Engineer: The target is an SAF domain-containing protein from an unclassified member of the Elusimicrobiota, and the binder is a nanobody.

Target sequence: MVKNILILCLSAAAAFFGWRLYGAAPAGAQDLAHVIAARADLQPGTVLTEDMLETRTLPRYALQQGAYEVRSMTDIKAPAGLTVVVRIPKGDQVTENCLKDDGAPPASAGKLLRSQERYLSGLKYFQNSNYPMARSEWQEALKLDPRNADAAAGLKRVNMIEAGGK

Starting nanobody sequence: QVQLQESGGGLVQPGGSLRLSCAASGLLSDIKRSSWYRQAPGKERELVATTSSNMRKAQYADSVKGRFTISRDNAKNTVSLQMNSLKPEDTAVYYCNLLVYEQGLFRGYWGQGTQVTVSS

Co-folded model of the target and the binder:
Amino acid sequence: MVKNILILCLSAAAAFFGWRLYGAAPAGAQDLAHVIAARADLQPGTVLTEDMLETRTLPRYALQQGAYEVRSMTDIKAPAGLTVVVRIPKGDQVTENCLKDDGAPPASAGKLLRSQERYLSGLKYFQNSNYPMARSEWQEALKLDPRNADAAAGLKRVNMIEAGGK
Amino acid sequence: QVQLQESGGGLVQPGGSLRLSCAASGLLSDIKRSSWYRQAPGKERELVATTSSNMRKAQYADSVKGRFTISRDNAKNTVSLQMNSLKPEDTAVYYCNLLVYEQGLFRGYWGQGTQVTVSS
Repeated sequence: MVKNILILCLSAAAAFFGWRLYGAAPAGAQDLAHVIAARADLQPGTVLTEDMLETRTLPRYALQQGAYEVRSMTDIKAPAGLTVVVRIPKGDQVTENCLKDDGAPPASAGKLLRSQERYLSGLKYFQNSNYPMARSEWQEALKLDPRNADAAAGLKRVNMIEAGGK
Repeated sequence: QVQLQESGGGLVQPGGSLRLSCAASGLLSDIKRSSWYRQAPGKERELVATTSSNMRKAQYADSVKGRFTISRDNAKNTVSLQMNSLKPEDTAVYYCNLLVYEQGLFRGYWGQGTQVTVSS
């Protein structure tokens, strides 16, 4: 196995330096593509904005199925407005199977940040069993970002606790 | 080579209407999303309207809801934006964007833009 990997690496290098050994360079050896990748770790529930994305250059054979190819930096907006449904680690290719098409335009990055801050504040209240304040904070998080799945789940949990926790 | 041609821009008075069209030339077979973006001077390009493979999924920026309608003609391979009740703040360059699925990848195609000016 290791020798086969080394042979493949040497064969690619040999094709570059000693084309006479094989008679022709491999087709597509310089076929680079640009794809959209995550600029940061993207959690489920995140509505994508342009500032969460970057362009990554890879050989075409390394592109994942359902990736977004970009031919210029202005194409980086293509998945904006879609919701992350499967975590996308920083640097990973953004692929269609990790996204859901809700069709809504993205909220501003500032509103997304403030919404997440309100969610975390509500979590502190919830952990201290202050359910009225947790509900209030999570309601405000949803006003700032109606797609904040964390805040929506928190509200559902608080409602269940107060309905049946007695 | 795929080329996008936008048309229908121009000068219009407030309250007027325009219909933008975006026609694709070349071999486009699997358009997954059609979008309109706009960019006003000194501002970032923003999404105005988008639709997927059926019109039930069309979405609009809050600033244009109820006034703008995106539509697609699959037979002509065109996408259009009907803009009604135009306001001066709608003044911008409008860009067509088509997201195509081909060879296992999503690829965006952009038009060169068409100017819309709303002024008395």

The structures and binding outcomes discussed here are all computed, and none has been measured in the laboratory.

The first candidate carries Q59N, in CDR2, counting residues sequentially along the chain. How does it do against the starting design?

Analyst: It outperforms the start in silico by a large margin, so it becomes the incumbent. The contacts at the position itself don't explain this. Gln59 made only slight contact with the target's Asp102 and Gly103, and Asn59 has no steady target contact at all. The modelled pose shifts, though, and other binder residues gain. The Arg33 side chain now hydrogen-bonds to the backbone of the target's Ala78, and Lys57 rests against the target's Asp102. The benefit may come through that shift.

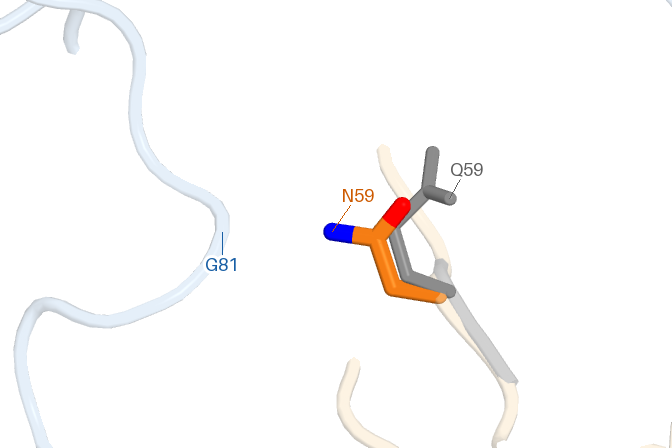
Q59N beside the target's Gly81, with the old side chain gray, the new one orange, the target blue, and the old binder laid onto the new pose. Each close-up shows one of several predicted models, with close polar atoms joined by dashes; some don't hold up in repeat predictions, and the text doesn't count them.

Engineer: Next, with Asn59 in place, is G104V in CDR3. What does valine do there?

Analyst: It is predicted to be very harmful, and the incumbent stays. Gly104 pairs backbone to backbone with the target's Gly66. With Val104 the model finds no reliable placement for the binder, so no new contacts can be read. A likely reason is size: glycine has no side chain, and valine adds bulk right where the two backbones meet.

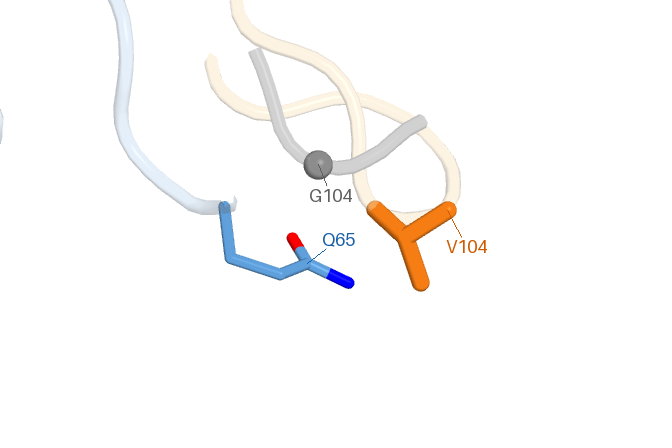
G104V near the target's Gln65, with the variant laid onto the earlier design's pose.

Engineer: Now F106G, also in CDR3. What happens when that side chain is removed?

Analyst: The modelled interaction gets much weaker, and the incumbent is kept. Phe106 lies against the target's Gly66, Tyr68 and Glu96, while its backbone hydrogen-bonds with the backbones of the target's Ala67 and Glu69. Gly106 leaves the model without a dependable pose. Glycine offers no side chain to cover those residues, which probably accounts for much of the loss.

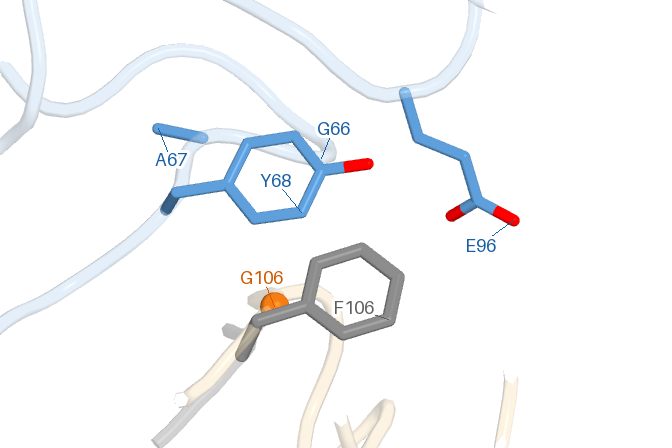
F106G with the target's Gly66, Ala67, Tyr68 and Glu96.

Engineer: Back in CDR2, the next substitution is K57I. Does isoleucine serve in place of lysine?

Analyst: No, this candidate is predicted to bind far more weakly, and Lys57 remains. In the incumbent, Lys57 sits against the target's Asp102, a positive side chain beside a negative one. Ile57 has no charge to offer, which may be why the model no longer settles on a trustworthy arrangement.

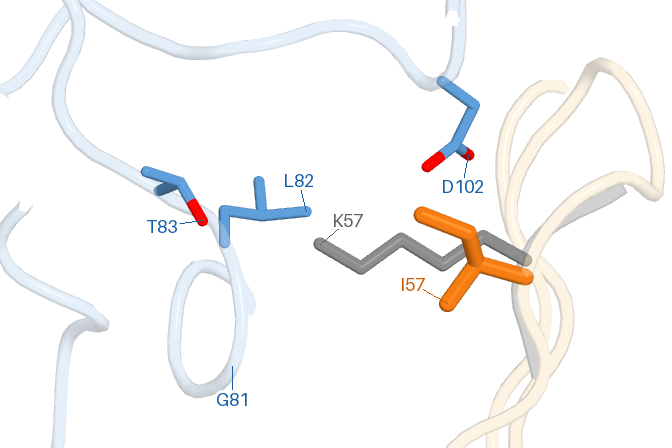
K57I with the target's Gly81, Leu82, Thr83 and Asp102, the variant laid onto the earlier design's pose.

Engineer: Position 106 again, this time F106W. How does a larger aromatic residue fare?

Analyst: It underperforms the incumbent in silico by a wide margin. Trp106 keeps the aromatic character of Phe106, yet the contacts with the target's Gly66, Tyr68 and Glu96 can't be confirmed, because the predicted placement is unreliable. Since tryptophan is also aromatic and greasy, the problem is more plausibly its extra size.

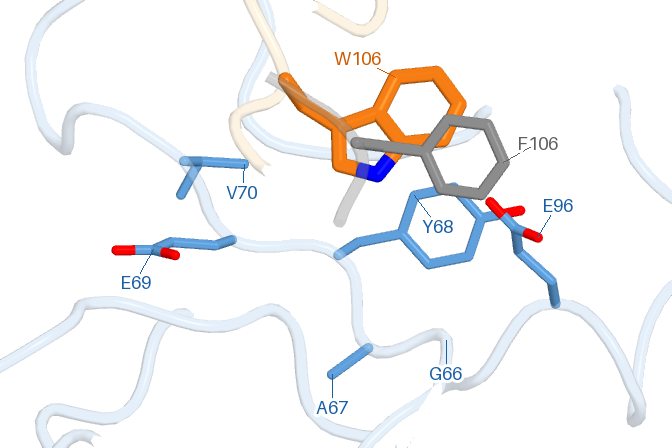
F106W with the target's Gly66, Ala67, Tyr68, Glu69, Val70 and Glu96.

Engineer: The same position takes a charged residue in F106E. Is that tolerated?

Analyst: It is predicted to be severely harmful, so Phe106 is retained. The nanobody ends up in a different pose, where Glu106 rests on the target's Leu120 and the old contacts around Gly66, Tyr68 and Glu96 are gone. A negative side chain is a poor stand-in for phenylalanine next to the target's own negative Glu96, and that may be what drives the binder away.

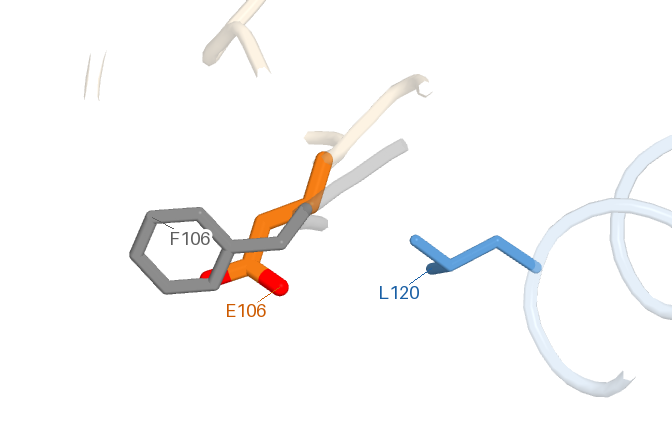
F106E with the target's Leu120, the old binder laid onto the new pose.

Engineer: Over to CDR1 with R33M. What does methionine do in place of arginine?

Analyst: The modelled interaction weakens greatly, and the incumbent holds. The Arg33 side chain hydrogen-bonds to the backbone of the target's Ala78. Methionine is fairly long too, but it can't supply that hydrogen bond, which is the likeliest cost. No confident binding arrangement emerges with Met33.

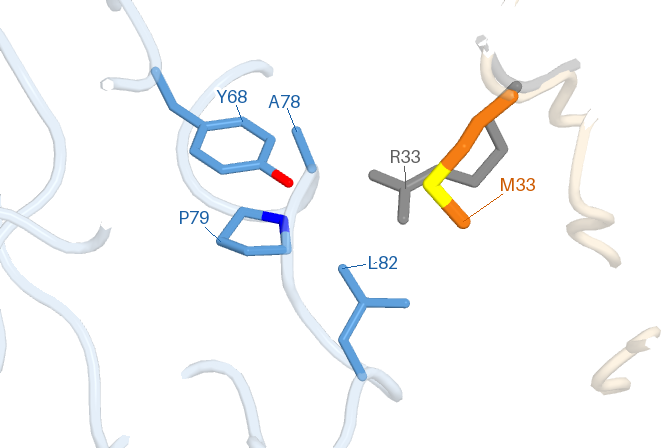
R33M with the target's Tyr68, Ala78, Pro79 and Leu82, the variant laid onto the earlier design's pose.

Engineer: Position 106 once more, now F106D. What does the shorter acid do?

Analyst: This candidate is predicted to bind much more weakly than the incumbent. Asp106 would have to replace an aromatic side chain that covers the target's Gly66 and Tyr68 and lies near the negative Glu96. It is small, polar and negative, a poor match on each count, and the model can't place the binder with confidence.

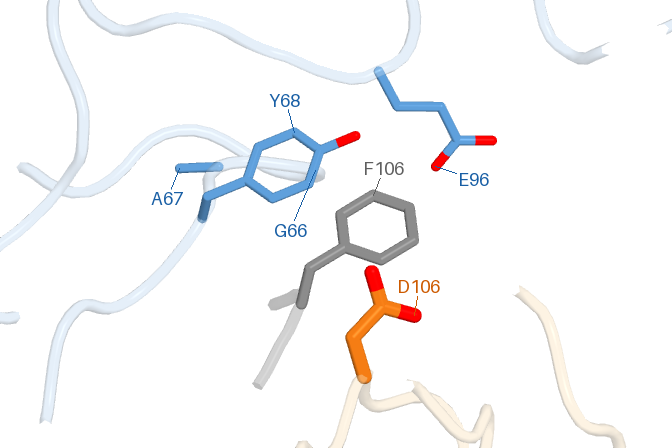
F106D with the target's Gly66, Ala67, Tyr68 and Glu96, the variant laid onto the earlier design's pose.

Engineer: Near the end of CDR3, Y109W swaps one aromatic for another. Better or worse?

Analyst: Worse: it is predicted to be plainly harmful, though not among the largest losses. Tyr109 has only a slight contact with the target's Arg71, whereas Trp109 lies firmly against it. The pose shifts as well. The local contact improves while the overall prediction declines, and the contacts don't show why.

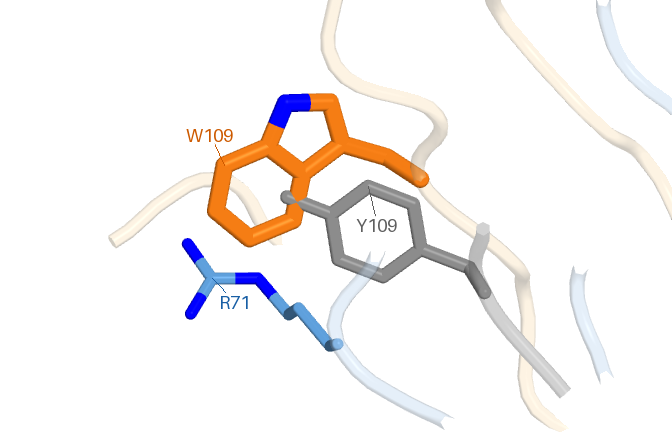
Y109W beside the target's Arg71.

Engineer: At the start of CDR3, L99Q turns a greasy side chain polar. What follows?

Analyst: The candidate falls far behind the incumbent in silico. Leu99 rests against the target's Tyr68. After a shift in pose, Gln99 has only marginal contact with Tyr68 and the target's Ala78. Glutamine's polarity probably suits these greasy neighbors less well than leucine does.

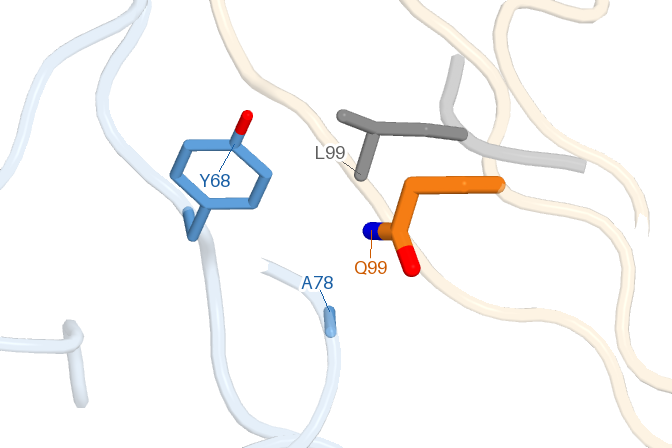
L99Q with the target's Tyr68 and Ala78.

Engineer: S52H, in CDR2, puts a larger side chain near the target's acidic stretch. Does it help?

Analyst: It is predicted to be very harmful, despite some new contacts. Ser52 only grazes the target's Asp102, while His52 hydrogen-bonds to the target's Asp101 and packs against it. The binder's Trp110 also gains a hydrogen bond to the target's Thr74. But the pose shifts, and Lys57 loses its contact with Asp102. That lost pairing of opposite charges may be part of the price.

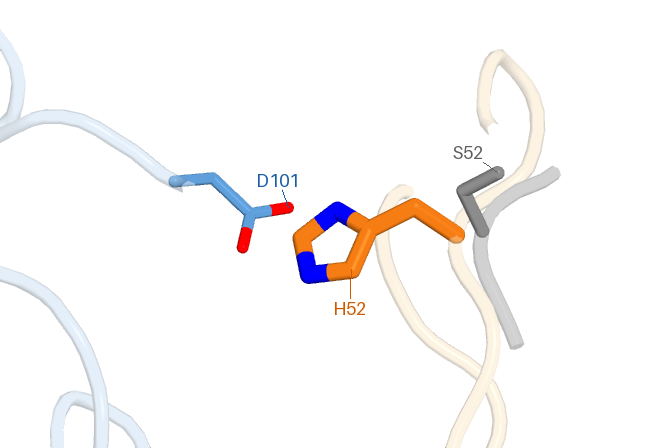
S52H with the target's Asp101, the old binder laid onto the new pose.

Engineer: Position 33 returns with R33L. Does leucine do any better than methionine did?

Analyst: It doesn't; binding is again predicted to be far weaker, and Arg33 stays. Like methionine, leucine can't make the side-chain hydrogen bond to the backbone of the target's Ala78, and the predicted pose is again unreliable. Two greasy replacements failing alike suggests that arginine's polar end matters here.

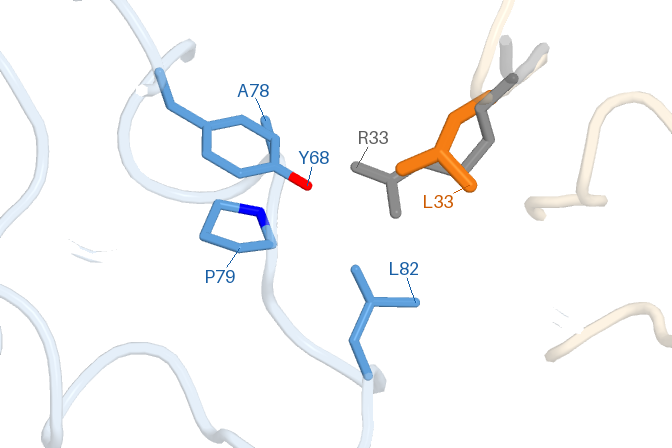
R33L with the target's Tyr68, Ala78, Pro79 and Leu82, the variant laid onto the earlier design's pose.

Engineer: And position 57, now with K57Y. Can an aromatic residue take over from lysine?

Analyst: The modelled interaction gets clearly weaker, though the drop is smaller than with isoleucine. Tyr57 moves onto the target's Gly103, and the contact Lys57 made with Asp102 is lost as the pose shifts. Tyrosine finds a neighbor but, like isoleucine, has no positive charge to set against the acid.

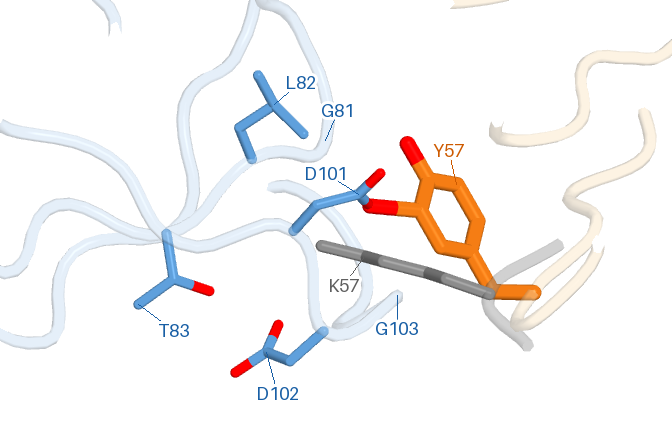
K57Y with the target's Gly81, Leu82, Thr83, Asp101, Asp102 and Gly103.

Engineer: In CDR3, R107N trades arginine for a neutral polar residue. How does that go?

Analyst: Predicted binding drops sharply, and the incumbent is unchanged. Arg107 has a mixed setting: it forms a salt bridge with the target's Glu69 and packs on the target's Arg71, yet it also sits close to the like charges of Arg60 and Arg71. Asn107 eases that repulsion but gives up the salt bridge, probably the greater loss. The model has no secure pose for it.

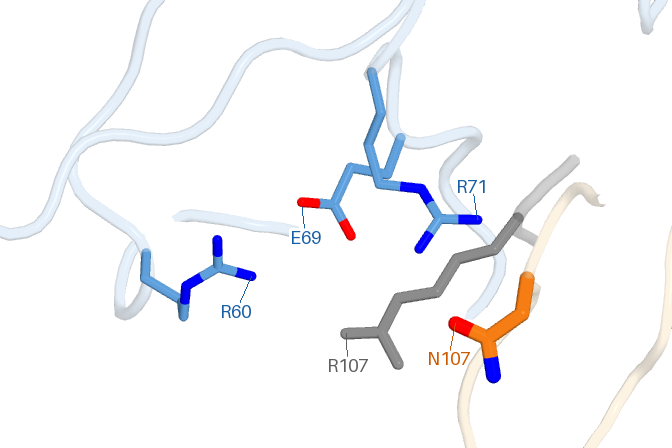
R107N with the target's Arg60, Glu69 and Arg71, the variant laid onto the earlier design's pose.

Engineer: R107D goes further and reverses the charge. Could it suit the two target arginines?

Analyst: The prediction says no: this candidate is far weaker than the incumbent. Asp107 might in principle attract Arg60 and Arg71, but it would face the target's Glu69 with a matching negative charge instead of a salt bridge. That is a likely reason for the loss, though without a credible pose it can't be checked.

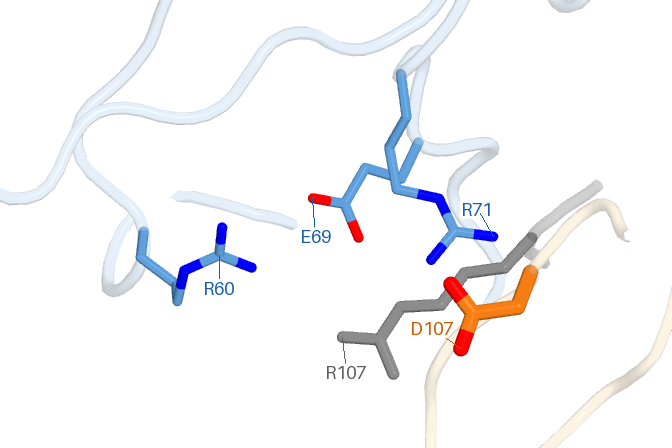
R107D with the target's Arg60, Glu69 and Arg71, the variant laid onto the earlier design's pose.

Engineer: One position along, G108Q gives CDR3 a long polar side chain in place of glycine. What is the effect?

Analyst: It is predicted to bind much more tightly, and it replaces the incumbent, keeping Asn59. The backbone hydrogen bond from position 108 to the target's Arg71 survives. The Gln108 side chain adds a hydrogen bond to the backbone of the target's Ile76 and packs on Asp75 and Ile76. As the pose shifts, the binder's Tyr37 and Trp110 also pack on Ile76, and Leu99 reaches Ala78. A longer side chain able to hydrogen-bond probably explains part of the gain.

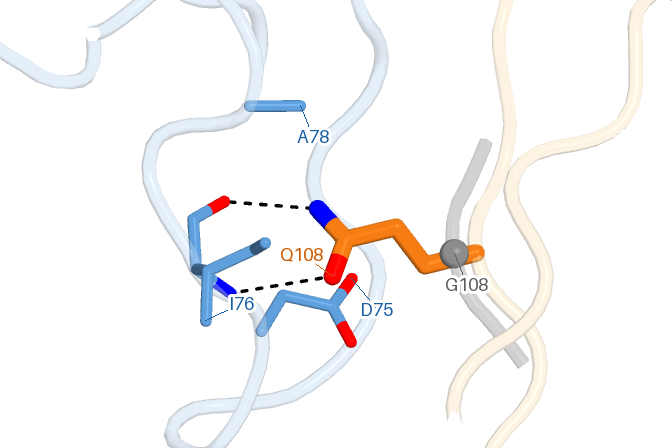
G108Q with the target's Asp75, Ile76 and Ala78, the old binder laid onto the new pose.

Engineer: On that new incumbent, G104L revisits position 104. Is leucine accepted?

Analyst: It is not; the modelled interaction becomes far weaker. Gly104 still pairs backbone to backbone with the target's Gly66, and Leu104 leaves no pose worth trusting. As with valine, added bulk at this spot is the probable cause.

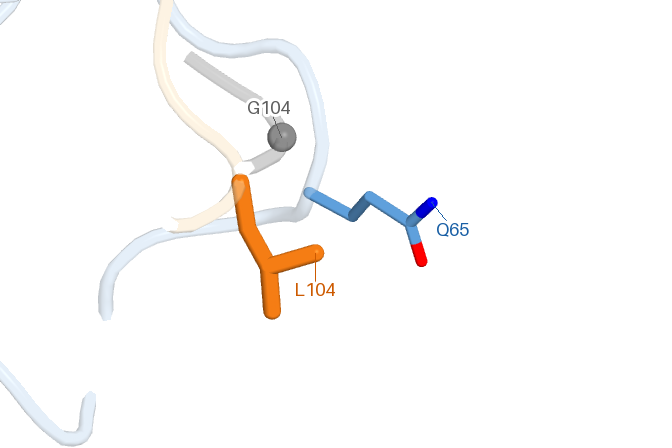
G104L near the target's Gln65.

Engineer: Which design finishes on top?

Analyst: The start plus Q59N and G108Q, predicted to bind far more tightly than the start itself.

Final nanobody sequence: QVQLQESGGGLVQPGGSLRLSCAASGLLSDIKRSSWYRQAPGKERELVATTSSNMRKANYADSVKGRFTISRDNAKNTVSLQMNSLKPEDTAVYYCNLLVYEQGLFRQYWGQGTQVTVSS

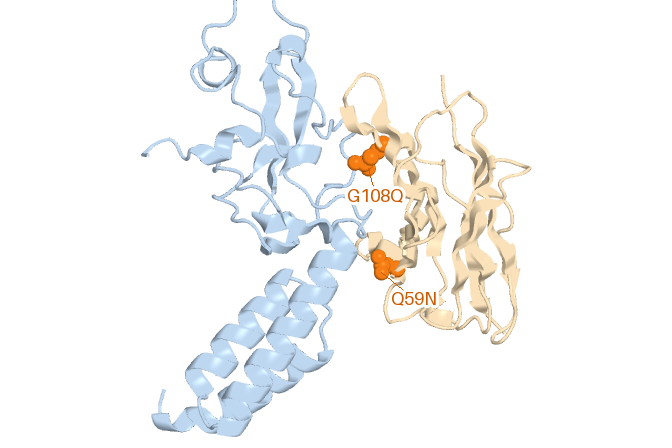
The whole final complex, target pale blue and binder pale orange, with the side chains that differ from the start as orange spheres.

Engineer: So what does this target want from a binder?

Analyst: The predictions favor a CDR3 that runs along the target's 66 to 76 stretch, with a distinct need at each position. Position 104 should stay glycine, since both bulkier residues fail. Position 106 favors phenylalanine: glycine, both acids and the larger tryptophan all lose heavily. Position 107 calls for a positive side chain to pair with Glu69, despite the arginines nearby. Position 108 rewards glutamine, which reaches Asp75 and Ile76, and position 99 prefers greasy leucine to glutamine.

Outside CDR3, position 33 favors arginine, which can hydrogen-bond to the backbone of Ala78, over greasy residues. Lysine does best of the three residues tried at position 57, near Asp102.

Avoid bulk at 104, acids at 106 and the loss of positive charge at 107. Be wary, too, of judging by local contacts alone: S52H and Y109W both gain some and still lose overall, while Q59N helps without a steady contact of its own, for reasons that remain unclear.